# A nanobody against a Devosiaceae response regulator

Our target is a response regulator from Devosiaceae, possibly a single domain of it.

Target sequence: MTKPNIFEGRRILVIEDDYWIMMDMINELQERGAEIVGPFPTVQKAVEMLEEGPDPDGAILDINVQGLRSYAVADVLKEKKIPFLFATGYDKSEVPAAYEDVPVFQKPVTATQIASVLIGG

Starting nanobody, numbered sequentially like the target: EVQLVESGGGLVQTGGSLRLSCTASGSLSSFIVMGWYRQVPGTQYELVAGISDDGSIYYEDSVKGRFTISRDNAKNTLYLQMNSLKPEDTGMYYCAGVRYFATSMSWGQGTQVTVSS

Co-folded model of the target and the binder:
């Protein structure tokens, strides 16, 4: 019992535009028992999924996505009261005030950091 | 659920070559990204090479210039050409992929690659 299944039974949404970071993050989450929601080819598809259901138990959103910000997804998650965090590659100074209560972690985000937000709450 | 089946592993001498194949039970176009992981027992899985649906390619530094990832969408098959093999390339090689709208990463059962001195 050296690798706890801390995400057992949890459905976790992942929004990440770096393919290789996304692959490794999904692998790490699944090794700890998570089911993955998505990934989606666009932010718009993720919003559509959230509106149709079923809801994820939590989410990890890349904030520094070139071209599009994940704030549309964040808005839906806040409305549905689904816990989530932002992941950033560098500077976190551009988080709007509307999301000041949302944890922000620098990439790579660890399973411990994810659990502290999505489970530890 | 798409099933992935690897083949092409085996025993080869240092400096030799192997070509791994991964056949999917469905369309490869449903995958955002596919790749090859390798594992020495008791260690974490290591992404060795990856290819995305838009054609972006990744290689781990230790295999750059020696390994080539490719795919044949008509045959629903992902390939890993492994040249100039070294003993440190020994391990279990897994085909893996992430599909649009899937609930989990798809994994094959693995194929053993053993590189002897």
């Amino acid at each position: 019992m050296t690798k706890p299944n801390i995400f057992e039974g949890r459905r976790i949404l992942v929004i990440e535009d770096d393919y290789w970071i996304m692959m490794d993050m999904i692998n790490e989450l699944q090794e700890r028992g998570a089911e993955i929601v998505g990934p989606f080819p666009t932010v718009q598809k993720a919003v559509e999924m959230l509106e149709e259901g079923p809801d994820p138990d939590g989410a990890i959103l890349d904030i520094n996505v070139q071209g599009l910000r994940s704030y549309a997804v964040a808005d839906v998650l806040k409305e549905k009261k689904i816990p989530f965090l932002f992941a950033t590659g560098y500077d976190k100074s551009e988080v709007p005030a509307a999301y000041e209560d949302v944890p922000v972690f620098q990439k790579p985000v660890t399973a411990t950091q994810i659990a502290s937000v999505l489970i530890g709450g | 659920e798409v099933q992935l089946v690897e083949s092409g592993g085996g025993l080869v001498q240092t400096g030799g070559s192997l070509r791994l194949s991964c056949t999917a039970s469905g369309s490869l176009s449903s995958f955002i990204v596919m790749g090859w992981y390798r594992q020495v027992p008791g260690t974490q899985y290591e992404l060795v090479a990856g290819i995305s649906d838009d054609g972006s390619i990744y290689y781990e530094d230790s295999v750059k210039g020696r390994f080539t990832i490719s795919r044949d969408n008509a045959k629903n098959t992902l390939y890993l050409q492994m040249n100039s093999l070294k003993p440190e390339d020994t391990g279990m090689y897994y085909c893996a992929g992430v599909r649009y709208f899937a609930t989990s990463m798809s994994w094959g059962q693995g194929t053993q690659v053993t590189v002897s001195s």

The structures and binding effects that follow may be plausible, but all are computed rather than measured.

## CDR2 and the CDR3 loop

We begin with D53K in CDR2, where the binder's aspartate only grazes target Y19. The predicted effect is positive, and this becomes the running best. The lysine finds no steady partner, so contacts do not explain the gain, though positive charge may suit this acidic target.

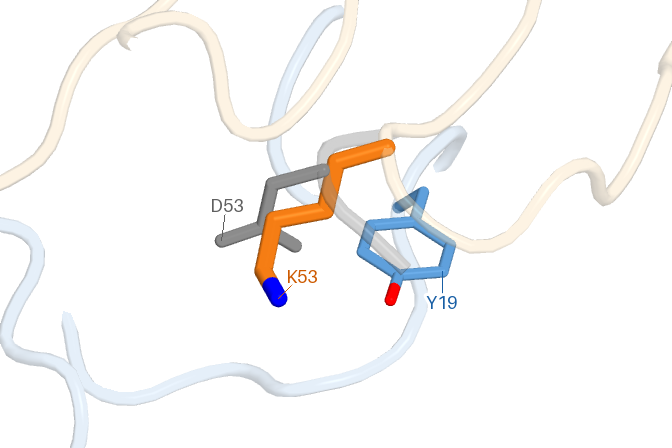
D53K beside target Y19, with the old side chain gray, the new one orange and target residues blue. Dashes in these pictures mark polar contacts in a single prediction; the text goes by what most predictions agree on, which may be fewer bonds.

Next comes R99D in CDR3, where the arginine lightly brushes target G38 and P39. This candidate is predicted to bind far more weakly, and we keep the arginine. No reliable pose emerges. Perhaps the charge reversal is unwelcome, or the arginine helps shape the loop.

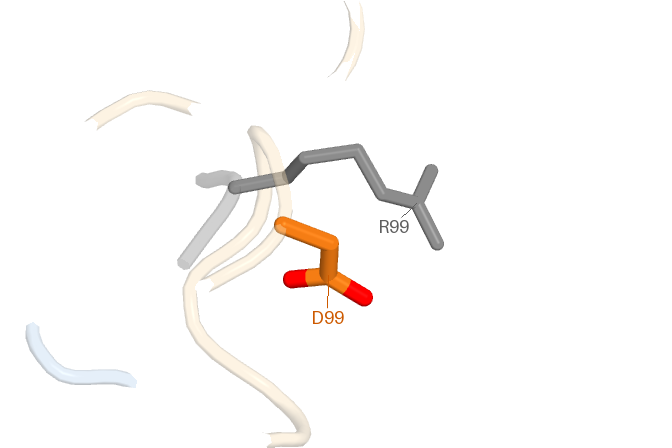
R99D, with no target residue close enough to draw.

## Around the target's Y19 and W20

Y58K replaces a CDR2 tyrosine that rests against target W20. The predicted effect is neutral, so the running best stands. Lysine also lies against W20, presumably using its hydrocarbon stem. Binder I32 gains contact with target M22, while binder Y37 loses its hydrogen bonds and L47 leaves W20.

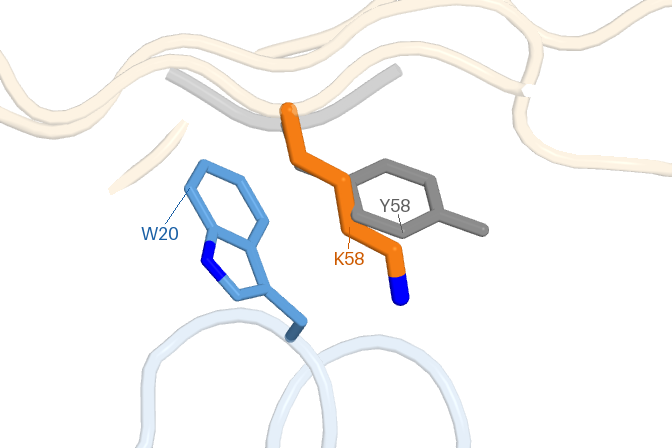
Y58K beside target W20.

G50S adds a side chain to a binder glycine at the fringe of target W20. The candidate underperforms badly in silico and is dropped. It has no dependable pose, and we can only infer that there is little room here, even for serine.

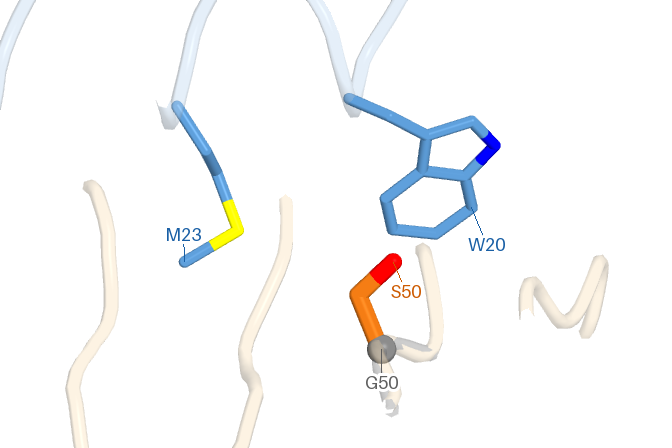
G50S laid onto the earlier design's pose, near target W20 and M23.

With V33T, we change a CDR1 valine nestled against target Y19, W20 and M23. Predicted binding hardly moves, and valine stays. Threonine keeps the same partners, probably because it has the same branched shape, and binder S52 picks up contact with W20.

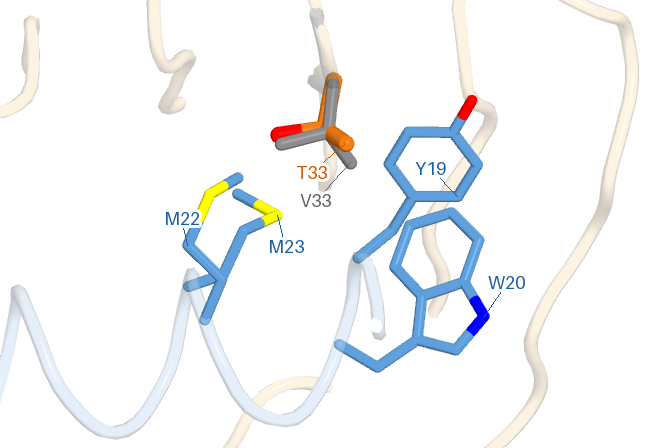
V33T among target Y19, W20, M22 and M23.

## CDR3 along the target's loop

F101G removes a binder ring that lies on target F40 and P41, at a position whose backbone hydrogen-bonds to target P39. The predicted effect is negative, so we set it aside. Glycine merely skims target G38, and neighboring binder A102 loses its backbone bond to that residue. The ring probably both covers a hydrophobic patch and holds the backbones together.

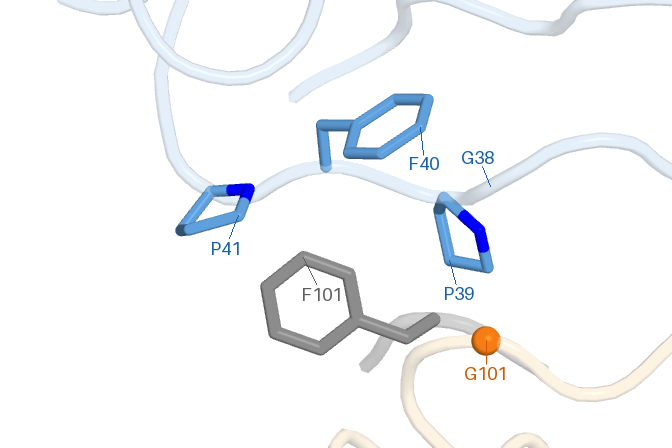
F101G beside target G38, P39, F40 and P41.

R99N returns to the binder arginine at the edge of target G38 and P39. Predicted binding is far weaker, and the mutation is discarded. Again no reliable pose appears. Since neutral asparagine suffers as aspartate does, added negative charge cannot be the whole story; losing the arginine's charge or length seems to matter.

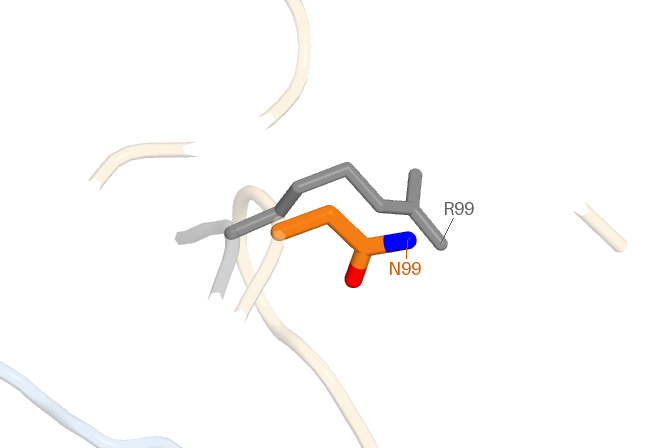
R99N, with no target residue within drawing range.

## Across the three CDRs

Now we combine I32F, I57T, T103P and S104A. Binder I32 sits on target Y19 and P39, while T103 contacts target E35 and bonds to the backbone of I36. Binder I57 and S104 only graze target W20 and Q30, respectively.

This candidate underperforms in silico and is not kept. F32 holds Y19 but trades P39 for M22. P103 retains the threonine's contacts and adds a backbone hydrogen bond to Q30, while T57 and A104 stay peripheral. The larger ring or stiffer loop may fit less well, but we cannot separate the causes.

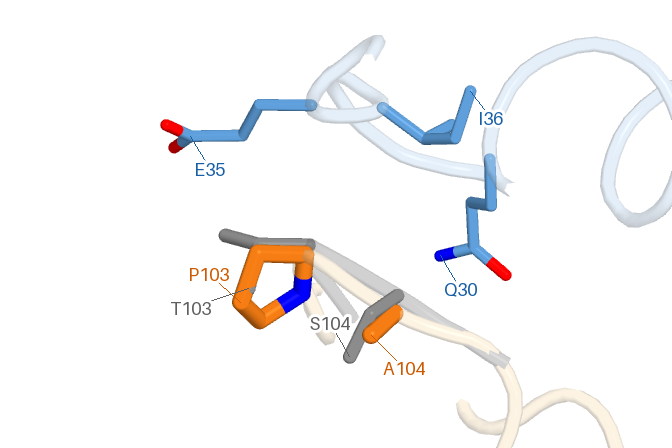
T103P and S104A near target Q30, E35 and I36.

The next candidate carries D54M, A102L, T103N and M105Q. Binder D54 hydrogen-bonds to target Y19, and A102 and T103 pair with the backbone of target G38 and I36. Binder M105 lies across target M23, I26 and N27, with a backbone bond to Q30.

It is predicted to bind much more weakly, and the running best holds. All those hydrogen bonds disappear. M54 and N103 barely reach the target, L102 meets target V37, and Q105 rests on I26 and Q30. Binder I32 also leaves Y19 and P39 for M22. The lost bonds are a plausible cause, though no single mutation can take the blame.

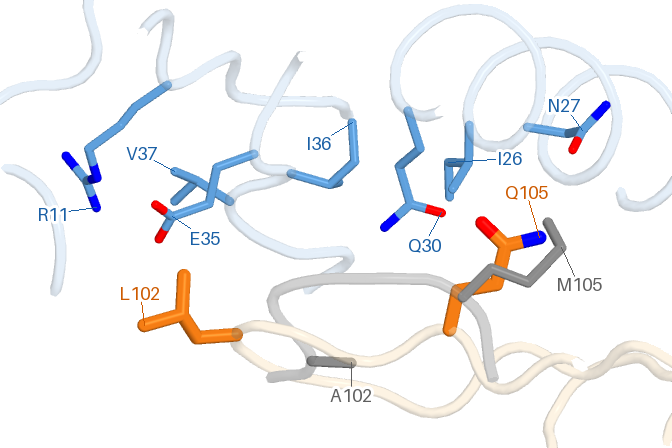
M105Q and A102L with target R11, I26, N27, Q30, E35, I36 and V37.

## The margin of W20

I51M changes a CDR2 isoleucine that scarcely reaches target W20. The candidate performs about the same in silico, and we leave it behind. Methionine is just as marginal, suggesting little direct role for this side chain.

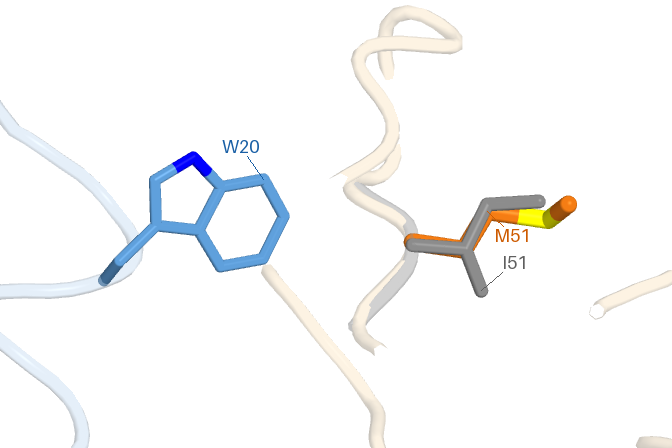
I51M near target W20.

I57M makes the same swap at another CDR2 residue on the outskirts of target W20. There is no real predicted effect, so the running best is unchanged. The longer side chain still only brushes W20 and apparently finds nothing more to hold.

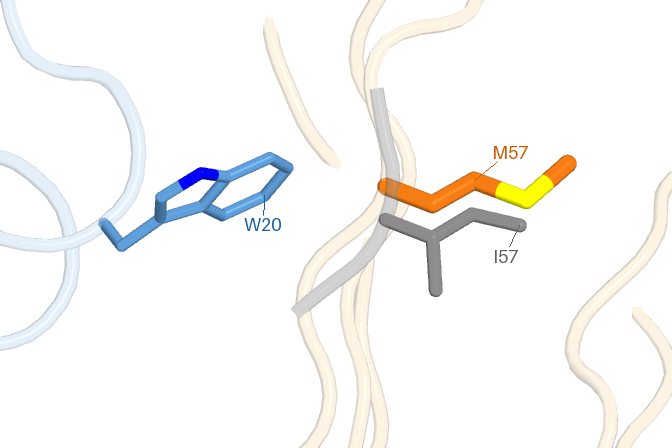
I57M near target W20.

## The target's helix and adjoining loop

V98I enlarges a CDR3 valine that touches target M22, I26 and P39. Predicted binding stays level, and the mutation is not adopted. Isoleucine keeps those partners and reaches M23 as well. This hydrophobic site seems to accept an extra carbon without rewarding it.

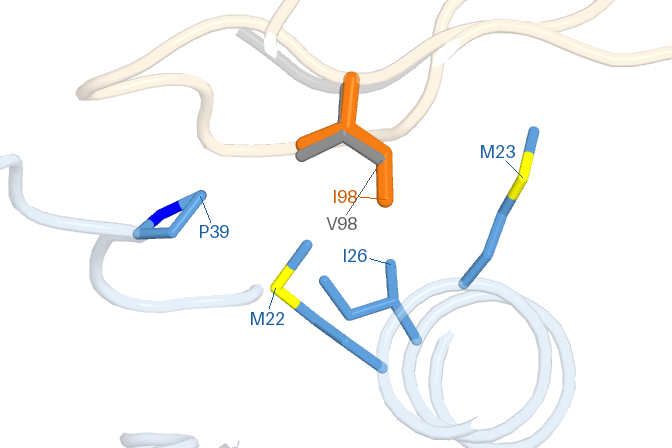
V98I among target M22, M23, I26 and P39.

F101Y adds a hydroxyl to the binder ring on target F40 and P41. This candidate outperforms the running best in silico and takes its place. Tyrosine preserves the ring contacts and the backbone bond to P39, and binder S104 now settles against target Q30. No new hydrogen bond explains the gain, though the hydroxyl may suit a partly exposed site.

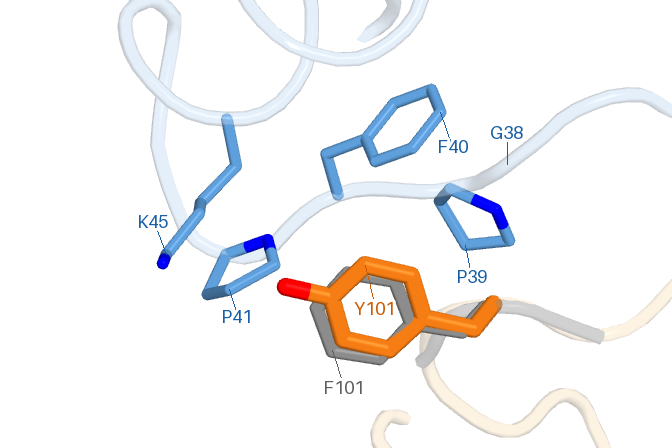
F101Y with target G38, P39, F40, P41 and K45.

At the base of CDR3, A96V replaces an alanine just within reach of target M23. The predicted effect is negligible, and alanine stays. Valine does press against M23, but binder I32 shifts from target Y19 to M22, so the changes may offset each other.

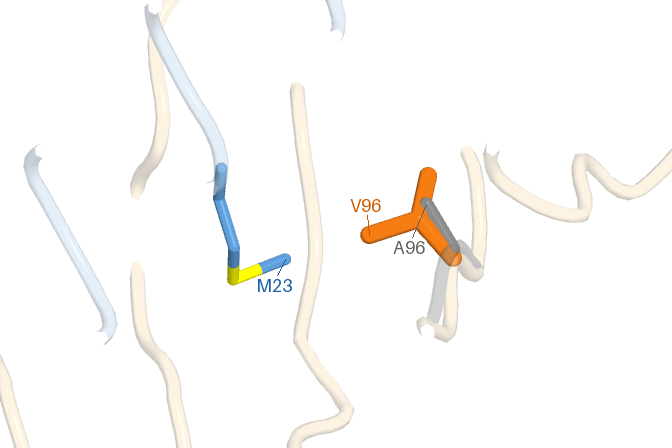
A96V beside target M23.

## Both sides of the interface

Now I57T appears alone, at the binder isoleucine that grazes target W20. It performs on a par with the running best in silico and is not retained. Threonine remains peripheral, so this position seems to tolerate polar and hydrophobic side chains alike.

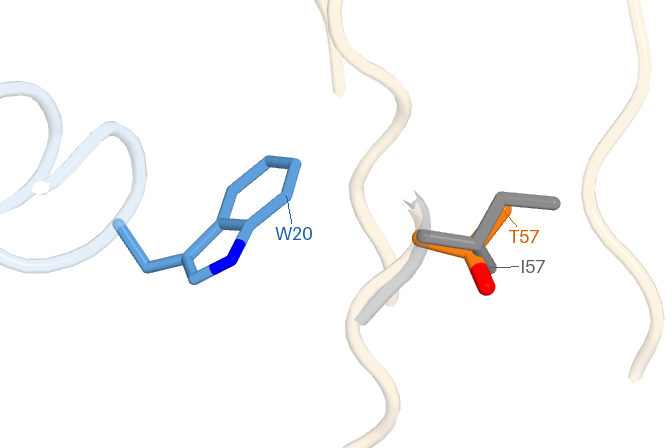
I57T near target W20.

Next we combine I57T, Y58K, T103G and S104G. Binder I57 borders target W20 and Y58 rests on it. Binder T103 contacts target E35 and the backbone of I36, and S104 lies against Q30.

The candidate is predicted to bind more tightly and becomes the running best, with all four mutations. T57 and K58 keep their predecessors' contacts. G103 now hydrogen-bonds to the backbone of target G38, and G104 skims I26, Q30, I36 and G38. Binder I32 and S52 gain contacts, while framework Y37, L47 and W107 lose some.

The CDR2 mutations are each neutral alone, which hints that the glycines let CDR3 settle differently against the target. They are never tested separately, however, so the gain belongs to the combination.

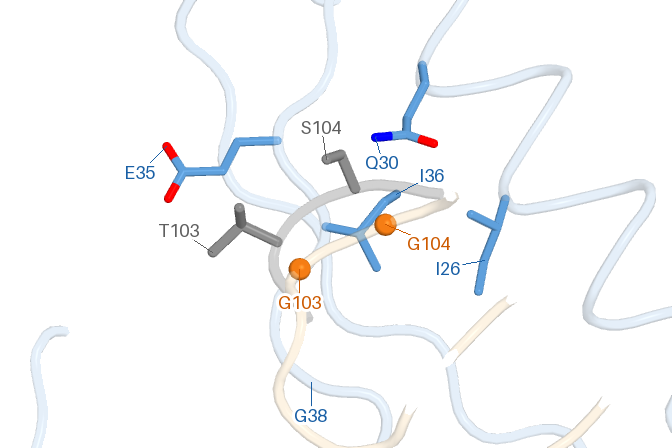
T103G and S104G near target I26, Q30, E35, I36 and G38.

Then come V33T, A96R, Y100H and Y101K. Binder V33 contacts target Y19, W20 and M23, A96 lightly touches M23, and both tyrosines lie on target F40 and P41.

The predicted effect is strongly negative, and none is carried forward. No trustworthy pose remains. V33T is neutral alone in an earlier design, so suspicion falls on the bulky, charged arginine and the loss of the tyrosines, without singling out any of them.

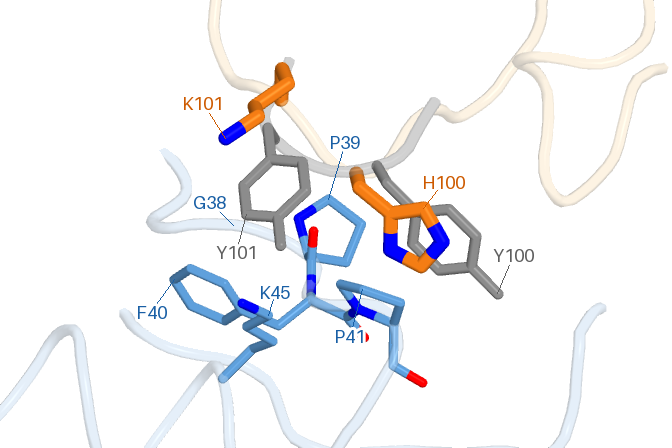
Y100H and Y101K laid onto the earlier design's pose, near target G38, P39, F40, P41 and K45.

## What this target wants

The best design carries D53K, I57T, Y58K, F101Y, T103G and S104G. It far outperforms the starting nanobody in silico, and its modelled interface is moderately confident.

Final sequence: EVQLVESGGGLVQTGGSLRLSCTASGSLSSFIVMGWYRQVPGTQYELVAGISKDGSTKYEDSVKGRFTISRDNAKNTLYLQMNSLKPEDTGMYYCAGVRYYAGGMSWGQGTQVTVSS

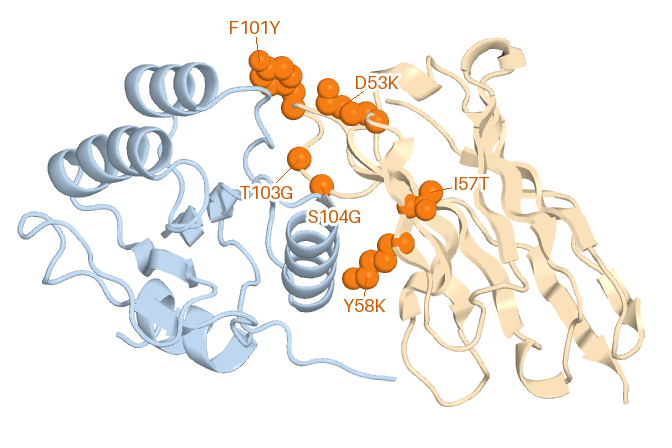
The final complex, with the target pale blue, the binder pale orange and side chains that differ from the start as orange spheres.

On the target's helix, the predictions favor compact branched side chains at binder positions 33 and 98, with I32 and M105 covering more of the hydrophobic surface. Binder D54 hydrogen-bonds to target Y19, and K53, preferred over aspartate, touches Y19 in the final model. Against target W20, either tyrosine or lysine serves at binder position 58, while 51 and 57 accept the substitutions tried.

Along the target's loop, they favor rings at binder positions 100 and 101 over F40 and P41, with tyrosine preferred at 101; position 100 is never varied alone. Binder residues 101 to 103 pair their backbone with target G38 and P39, and glycines at 103 and 104 suit that arrangement as part of a combination.

The predictions argue against replacing binder R99, adding a side chain at G50, removing the ring at 101, or giving up the hydrogen bonds of D54 and CDR3 together. Both R99 and G50 hardly touch the target, so a lightly contacting residue is not necessarily free to change.